# Engineering a nanobody against an XRE family transcriptional regulator

The target was an XRE family transcriptional regulator from *Comamonas terrigena*.

Target sequence: MAAVPKVKPNPEVVLSKATLNAAMQLGLNNAELAKVLGISEPSISRIASGSRHIDPHSREGQTALILVRIFRALDLLVGGDSSARNAWMTSHNKVIASVPKAAIQTVPGLVHTIDYLDGMKGAA

Starting nanobody, numbered sequentially along the chain: QVQLQESGGGLVQPGGSLRLSCAASGTISDVSILGWYRQAPGKERELVASILDERFSDYAESVEGRFTISRDNVKNTLYLQMNSLKPEDTAMYYCRDSITDSWGQGTQVTVSS

The predicted pose of the binder on its target:
């Protein structure tokens, strides 16, 4: 069987860095980030230490990209105000019908949250 | 789909510098992971540098300290500043958007005396 040419794992490092930054800025602890990405807490610790990276084409990579988008959209909406960002994440949102921090820990809630934020950019 | 076009390649002496550009057109994701790859004759294509946003970058060990990846979001352009070039840097250089899996057609860099 002929070997398929290998494409080395690429952009994994930059996605890992961006994901950890987004989680920190959104106020997620490792347990919450693990739920967002659908992986174990030990896996989060390995990503944080640099011994594992997030593949953008994997399932957890796709959810990580959405999380980064949520942070960027929210940060733009609140003008970089970390206090306002935290308040938004921890307050019940009538349209999302949940607390965003909890909502993003499920795939439907994660997608609903980014859809809401994208809609807010268009409504501006 | 994003369309990518590289430029800036050429022939340069060892120790010289080149700056590659990659112009992007079409729809680009709010979050994109852009990178420079290279392929020398008879070798596999390899990642040289990658960047997410303007803040998160990483480099292959062989180019660390010599190459700088950067992105201009206003011009929608990706750059690779290549300093202290060596003959082993000779390759076709490609830019790629990892989200859309889009590639440019490449620009040749040749380092020889």
């Amino acid at each position: 069987m002929a070997a398929v040419p290998k494409v080395k794992p690429n952009p994994e490092v930059v996605l890992s860095k961006a994901t950890l930054n987004a989680a920190m800025q959104l106020g997620l602890n490792n347990a919450e980030l693990a739920k967002v990405l659908g992986i174990s807490e030990p896996s989060i610790s390995r990503i944080a230490s640099g011994s594992r990276h997030i593949d953008p084409h994997s399932r957890e990579g796709q959810t990580a990209l959405i999380l980064v988008r949520i942070f960027r959209a929210l940060d733009l909406l609140v003008g970089g105000d970390s206090s306002a960002r935290n308040a938004w994440m921890t307050s019940h949102n009538k349209v999302i019908a949940s607390v965003p921090k909890a909502a993003i820990q499920t795939v439907p809630g994660l997608v609903h949250t980014i859809d809401y934020l994208d809609g807010m950019k268009g409504a501006a | 789909q994003v369309q990518l076009q590289e430029s800036g390649g050429g022939l340069v002496q060892p120790g010289g510098s080149l700056r590659l550009s990659c112009a992007a057109s079409g729809t680009i994701s709010d979050v994109s992971i852009l990178g420079w790859y290279r392929q020398a004759p008879g070798k596999e294509r390899e990642l040289v540098a990658s960047i997410l946003d303007e803040r998160f970058s990483d480099y292959a060990e062989s180019v660390e300290g010599r190459f700088t990846i950067s992105r201009d979001n206003v011009k929608n352009t990706l750059y690779l500043q290549m300093n202290s070039l060596k003959p082993e840097d000779t390759a076709m250089y490609y830019c790629r958007d990892s989200i859309t899996d889009s590639w440019g057609q490449g620009t040749q860099v040749t380092v020889s005396s």

All structures and changes in binding described here were computed, not measured.

## CDR3 and the neighboring loops

The first variant was Ser98Pro, in CDR3, where serine rested against target Pro11 and made a backbone hydrogen bond to target His57. The proline form was predicted to perform far worse than the parent sequence. No reliable pose emerged, but proline restricts the backbone and may have distorted the loop.

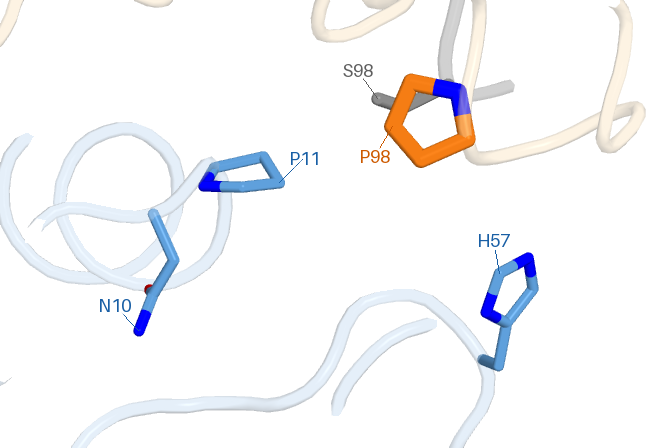
Ser98Pro is shown with the old side chain in gray, the new one in orange, and target Asn10, Pro11 and His57 in blue. Dashes in these pictures mark polar contacts in a single prediction; the text goes by what most predictions agree on, which may be fewer bonds.

Phe56Lys + Ser57Ile + Asp58Val changed a stretch of CDR2. Phe56 lay against target Lys17, Ala18 and Asn21, Ser57 made a backbone hydrogen bond to that lysine, and Asp58 touched target Val13. As modelled, the combination was a large loss for binding. The binder could not be placed with confidence. A new positive charge near target Lys17 may have been repelled, though no replacement was isolated.

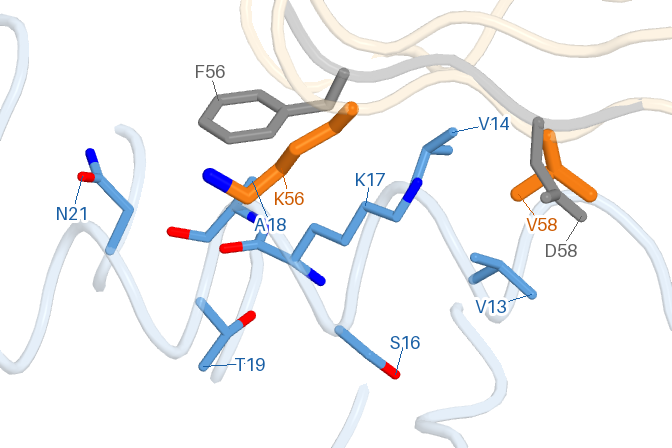
Asp58Val and Phe56Lys are laid onto the parent pose near target Val13, Lys17, Ala18 and Asn21.

Val31Thr + Ser57Pro + Ser98Arg involved all three loops. Val31, in CDR1, contacted target Leu65, Val68, Arg69 and Arg72, while the serines made their backbone bonds to target Lys17 and His57. Prediction placed the variant far below the parent sequence. Its contacts were uncertain, and added polarity, a constrained backbone or a bulky cation could each have been responsible.

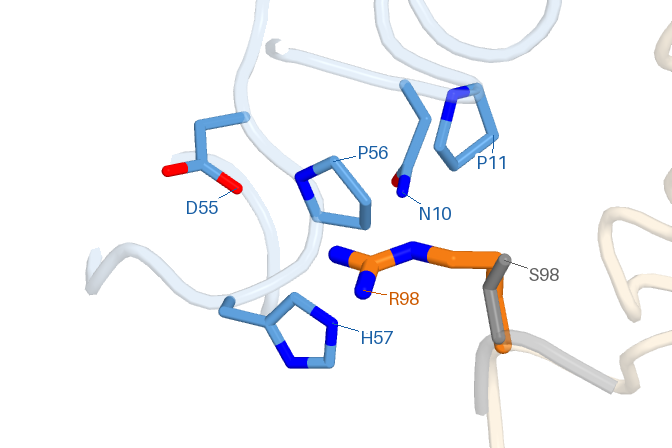
Ser98Arg is overlaid on the parent pose beside target Pro11, Asp55, Pro56 and His57.

## CDR1 and the nonpolar patch

Ile33Trp enlarged a CDR1 residue that sat among target Pro11, Val14, Leu15 and Pro56. Against the target, the tryptophan form was expected to perform far worse than the parent sequence. It yielded no dependable complex. Although the patch was nonpolar, it probably lacked room for an indole ring.

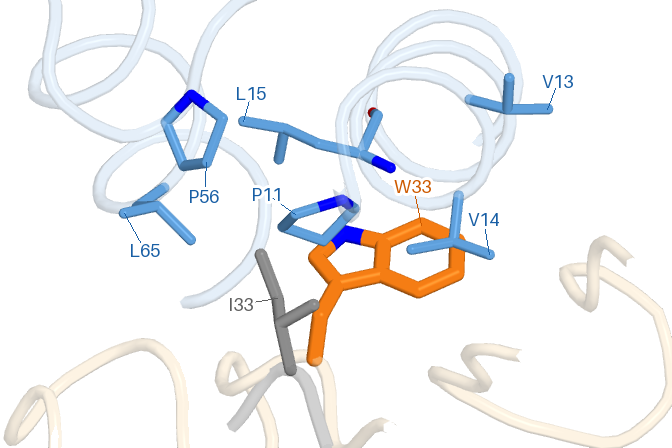
Ile33Trp is superimposed on the parent pose among target Pro11, Val14, Leu15 and Pro56.

Ile33Val + Arg55Phe shortened the side chain on that patch and replaced a CDR2 arginine that only grazed target Asn21. The pair amounted to a large loss in predicted binding, with no clear pose. Valine may have left the patch underfilled, but its effect could not be separated from the loss of the arginine.

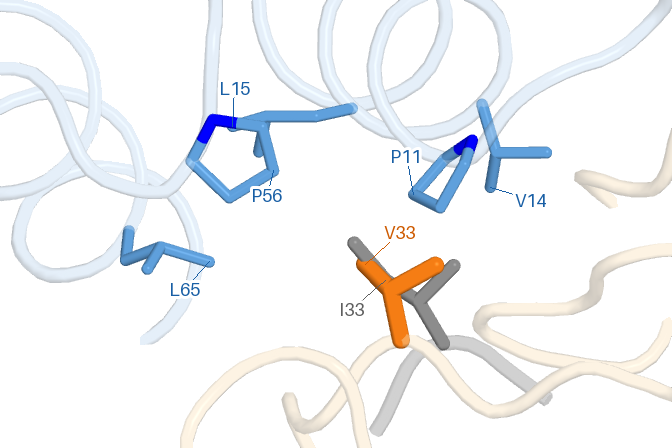
Ile33Val appears with target Pro11, Val14, Leu15, Pro56 and Leu65.

## Around target Val13 and Val14

Asp58Leu exchanged the CDR2 carboxylate beside target Val13 for a hydrocarbon of similar size. The calculation put this variant far below the parent sequence and gave no trustworthy geometry. A nonpolar neighbor was evidently not reason enough to remove a charge: the aspartate may have suited a partly exposed site near target Lys17.

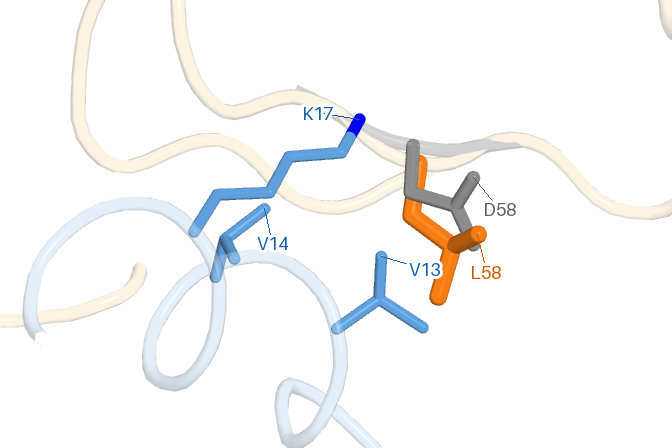
Asp58Leu is laid onto the parent pose beside target Val13, Val14 and Lys17.

Ile33Phe put an aromatic ring where isoleucine met target Pro11, Val14, Leu15 and Pro56. This form was predicted to perform far worse than the parent sequence, and its placement was unresolved. Together with the tryptophan result, it suggested that the patch selected for compact shape as well as hydrophobicity.

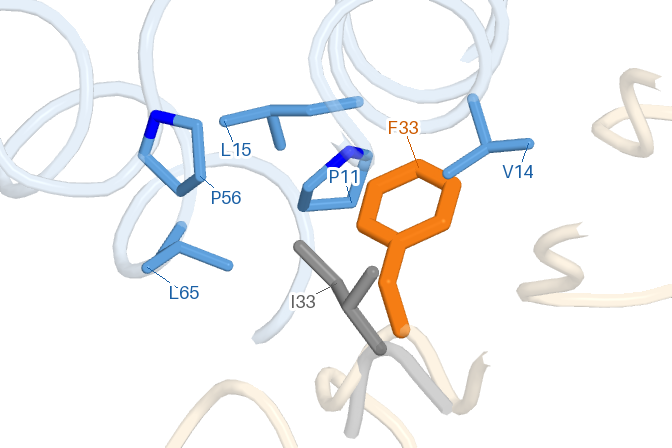
Ile33Phe is overlaid on the parent pose among target Pro11, Val14, Leu15, Pro56 and Leu65.

## CDR2 and the target helices

Asp53Glu + Ser57Tyr altered two CDR2 residues. Asp53 lay against target Arg72 and formed a salt bridge with it, and Ser57 made the backbone bond to target Lys17. For predicted binding the pair made little difference, and it was not kept. Glu53 and Tyr57 preserved those interactions, probably because glutamate retained the charge and a backbone bond can tolerate different side chains.

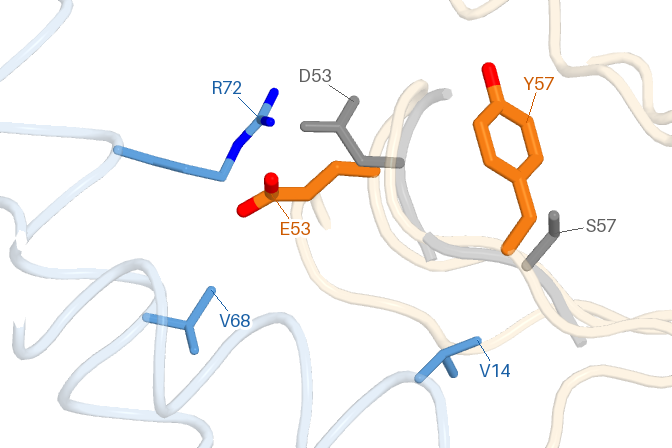
Asp53Glu and Ser57Tyr are shown with target Val14, Val68 and Arg72.

Asp53Leu removed the charge that paired with target Arg72. Prediction placed it above the parent sequence, and it became the new parent. Leu53 lay against both Val68 and Arg72 of the target, while binder Glu54 took up a salt bridge to the arginine. The design seemed to have gained nonpolar contact without leaving the target's charge unpaired.

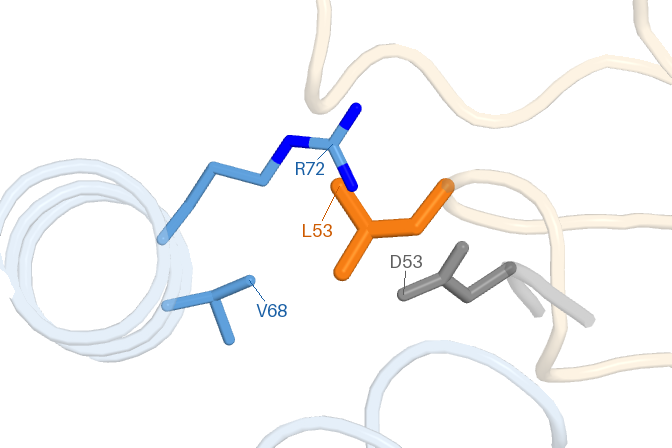
Asp53Leu is shown beside target Val68 and Arg72.

Leu52Gln + Arg55Glu + Ile99Tyr was built on this parent. Leu52 contacted target Val14, Leu15 and Ala18, Arg55 brushed target Asn21, and Ile99 in CDR3 lightly met target Pro56, His57 and Leu65. The variant performed far worse than the parent sequence in the prediction, with no convincing pose. A polar amide on the nonpolar helix face was one plausible cause, though the other replacements could have contributed.

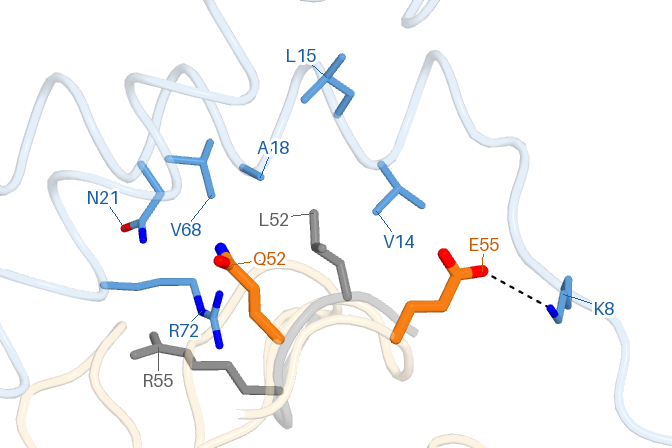
Leu52Gln and Arg55Glu appear with target Val14, Leu15, Ala18, Asn21 and Arg72.

Leu52Ile + Ser57Thr + Ser98Val introduced β-branched side chains. Leu52 touched target Val14, Leu15 and Ala18, Ser57 bonded to target Lys17, and Ser98 met target Pro11 and His57. As modelled, the set was a gain for binding, and all three were carried forward. Ile52 kept target Val14 and Ala18, Thr57 kept the backbone bond, and Val98 touched target Pro11 without the bond to His57. A salt bridge from binder Asp58 to target Lys17 was also lost. These contacts did not explain the gain, although branching may have steadied the loops.

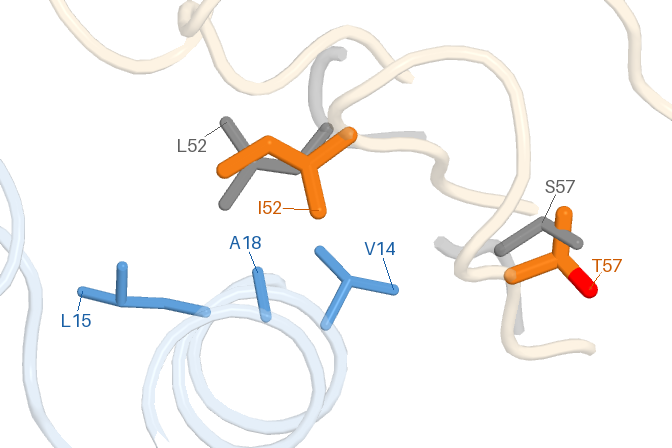
Leu52Ile and Ser57Thr are shown with target Val14, Leu15 and Ala18.

## CDR2 at target Val14 and Val68

In Ile33Val + Ser50Tyr + Leu53Ala, the outgoing Ile33 occupied the patch around target Pro11 and Leu15, Ser50 touched target Val14, and Leu53 met target Val68 and Arg72. Computation placed the variant far below the parent sequence and left its contacts undefined. Trimming two nonpolar side chains while enlarging a small one may have created both gaps and crowding.

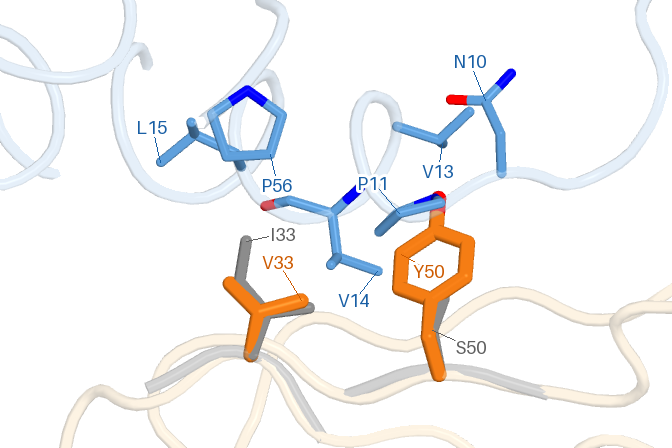
Ile33Val and Ser50Tyr are laid onto the parent pose near target Pro11, Val14, Leu15 and Pro56.

Leu53Ile moved the branch point of the side chain on target Val68 and Arg72. The isoleucine form was predicted to perform on a par with the parent sequence, so leucine stayed. Ile53 held both contacts. Binder Arg55 and Phe56 reached target Phe71, and Arg55 paired with target Asp75, but Val31 lost target Val68 and Ile33 lost target Pro11 and Val14. These shifts may have offset one another.

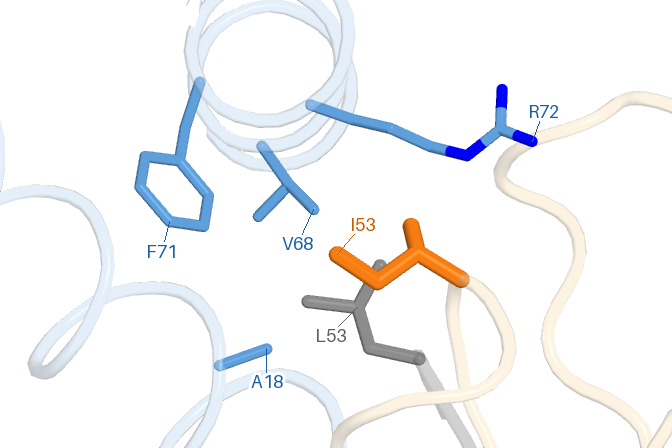
Leu53Ile appears among target Ala18, Val68, Phe71 and Arg72.

Ser50Met lengthened the small side chain against target Val14. In the model, this was a large loss for binding. Met50 reached target Pro11 as well as Val14, and binder Ile33, Ile52 and Arg55 gained target Leu65, Leu15 and Asp75, respectively. However, Asp30 lost a salt bridge to target Arg72, Val31 lost target Val68, and Ile33 lost target Val14. The added bulk probably shifted the binder at a cost that the new contacts did not repay.

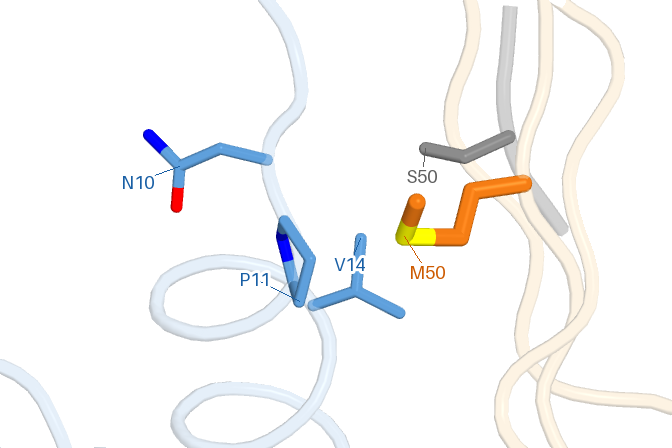
Ser50Met is shown with target Asn10, Pro11 and Val14.

Ser50Gly removed the same side chain from beside target Val14. Prediction placed it far below the parent sequence. Gly50 scarcely reached the valine, although binder Asp58 regained its salt bridge to target Lys17. Lost packing or a looser backbone could account for the result, suggesting that this position needed a side chain, but a small one.

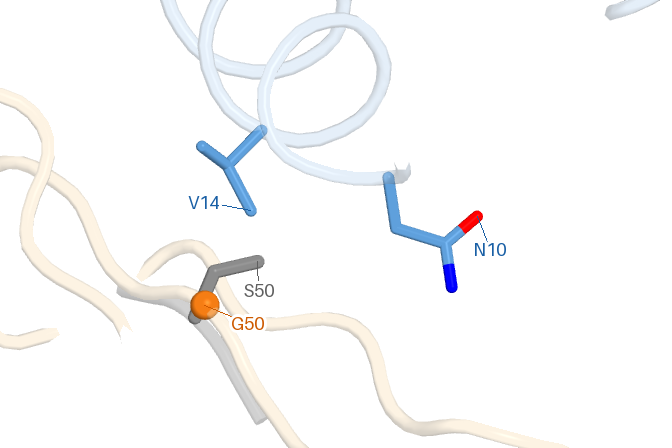
Ser50Gly is shown beside target Asn10 and Val14.

## The loops across both helical faces

Leu53Tyr + Phe56Arg + Val98Gln replaced three nonpolar residues. Leu53 contacted target Val68 and Arg72, Phe56 lay on target Lys17, Ala18 and Asn21, and Val98 touched target Pro11. This form was expected to perform far worse than the parent sequence. No credible pose was obtained. Arginine near target Lys17 and reduced hydrophobic contact were possible causes that could not be separated.

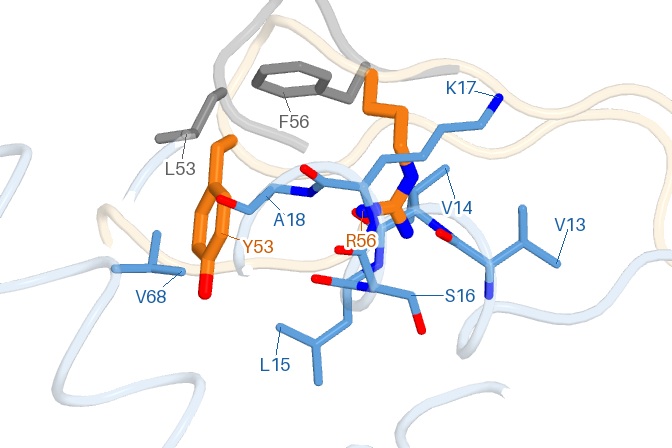
Phe56Arg and Leu53Tyr are superimposed on the parent pose near target Val14, Lys17, Ala18 and Val68.

Val31Glu + Thr57Gln put a charge where valine touched target Val68, Arg69 and Arg72, and lengthened the residue with the backbone bond to target Lys17. The pair was a gain for predicted binding, and both were retained. Glu31 lay against target Leu65 and Arg69 and formed a salt bridge with the latter, while Gln57 kept the backbone bond. Binder Asp30 gained target Arg69, and Ile52 exchanged target Ala18 for Leu15 and Leu65. Ile33 lost target Val14, and Phe56 lost target Lys17. The new charge pair was a likely contributor, though neither replacement was tested alone.

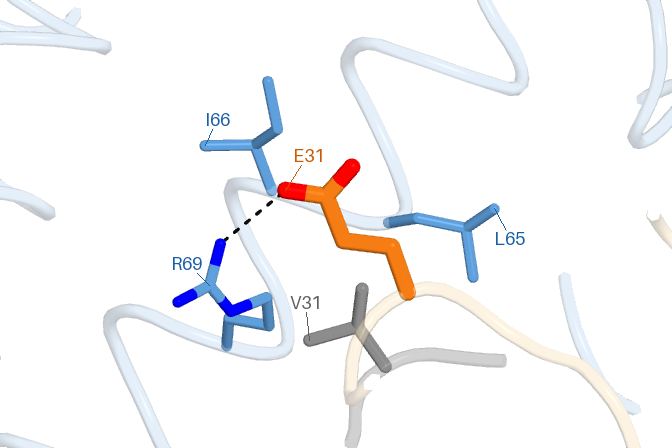
Val31Glu appears with target Leu65, Ile66 and Arg69, with the old binder laid onto the new pose.

Ile33Pro + Glu54Gly + Phe56Gln spanned CDR1 and CDR2. Ile33 touched target Pro11, Leu15, Pro56 and Leu65, Glu54 paired with target Arg72, and Phe56 met target Ala18, Asn21, Val68 and Phe71. The calculation placed the variant far below the parent sequence, without a reliable complex. Changing two hydrophobic anchors and removing a salt bridge together was probably more than the interface could absorb.

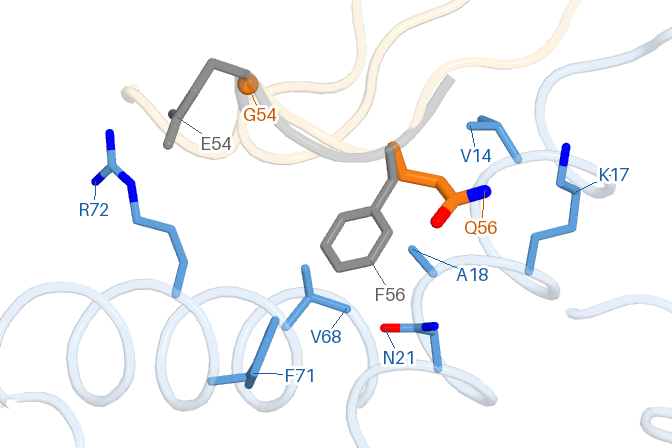
Phe56Gln and Glu54Gly are overlaid on the parent pose near target Ala18, Asn21, Val68, Phe71 and Arg72.

## The whole interface

The best design carried Val31Glu + Leu52Ile + Asp53Leu + Ser57Gln + Ser98Val. It was predicted to bind far better than the starting nanobody, and its interface was modelled with confidence.

Final sequence: QVQLQESGGGLVQPGGSLRLSCAASGTISDESILGWYRQAPGKERELVASIILERFQDYAESVEGRFTISRDNVKNTLYLQMNSLKPEDTAMYYCRDVITDSWGQGTQVTVSS

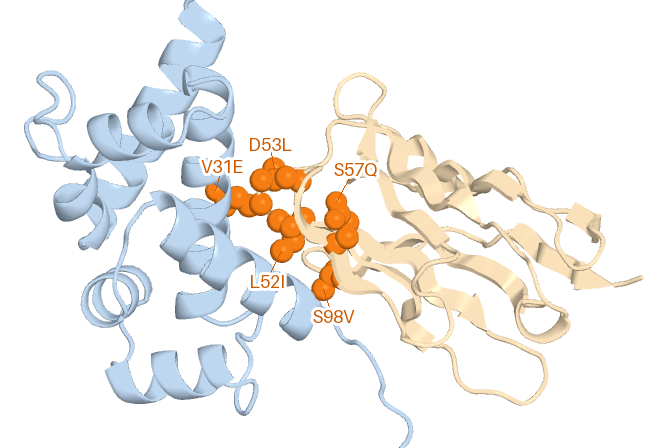
The final complex is shown with the target in pale blue, the binder in pale orange, and side chains that differ from the start as orange spheres.

The predictions favored a closely fitted nonpolar core. Binder Ile33 and Ile52 covered the patch around target Leu15 and Leu65, with a small serine at position 50 against target Val14. Leucine or isoleucine suited position 53, on target Val68 and Arg72, and the ring of Phe56 spanned target Ala18 and Phe71. In CDR3, Val98 met target Pro11 and again made the backbone bond to target His57, while Ile99 touched target Leu65. Framework Leu47 rested on target Pro9 to Pro11.

Around this core, the predictions favored complementary, mostly acidic side chains. Binder Glu31 paired with target Arg69, Asp30 and Glu54 with target Arg72, Asp58 with target Lys17, Glu44 with target Lys8, and Arg55 with target Asp75. Position 57 kept its backbone bond as serine, tyrosine, threonine or glutamine.

The clearest choices to avoid, each predicted to be costly on its own, were an aromatic ring at binder position 33, methionine or glycine at 50, leucine at 58 and proline at 98. Polar or charged residues at 52 and 56, and valine at 33, were also suspect, although they were tried only alongside other replacements.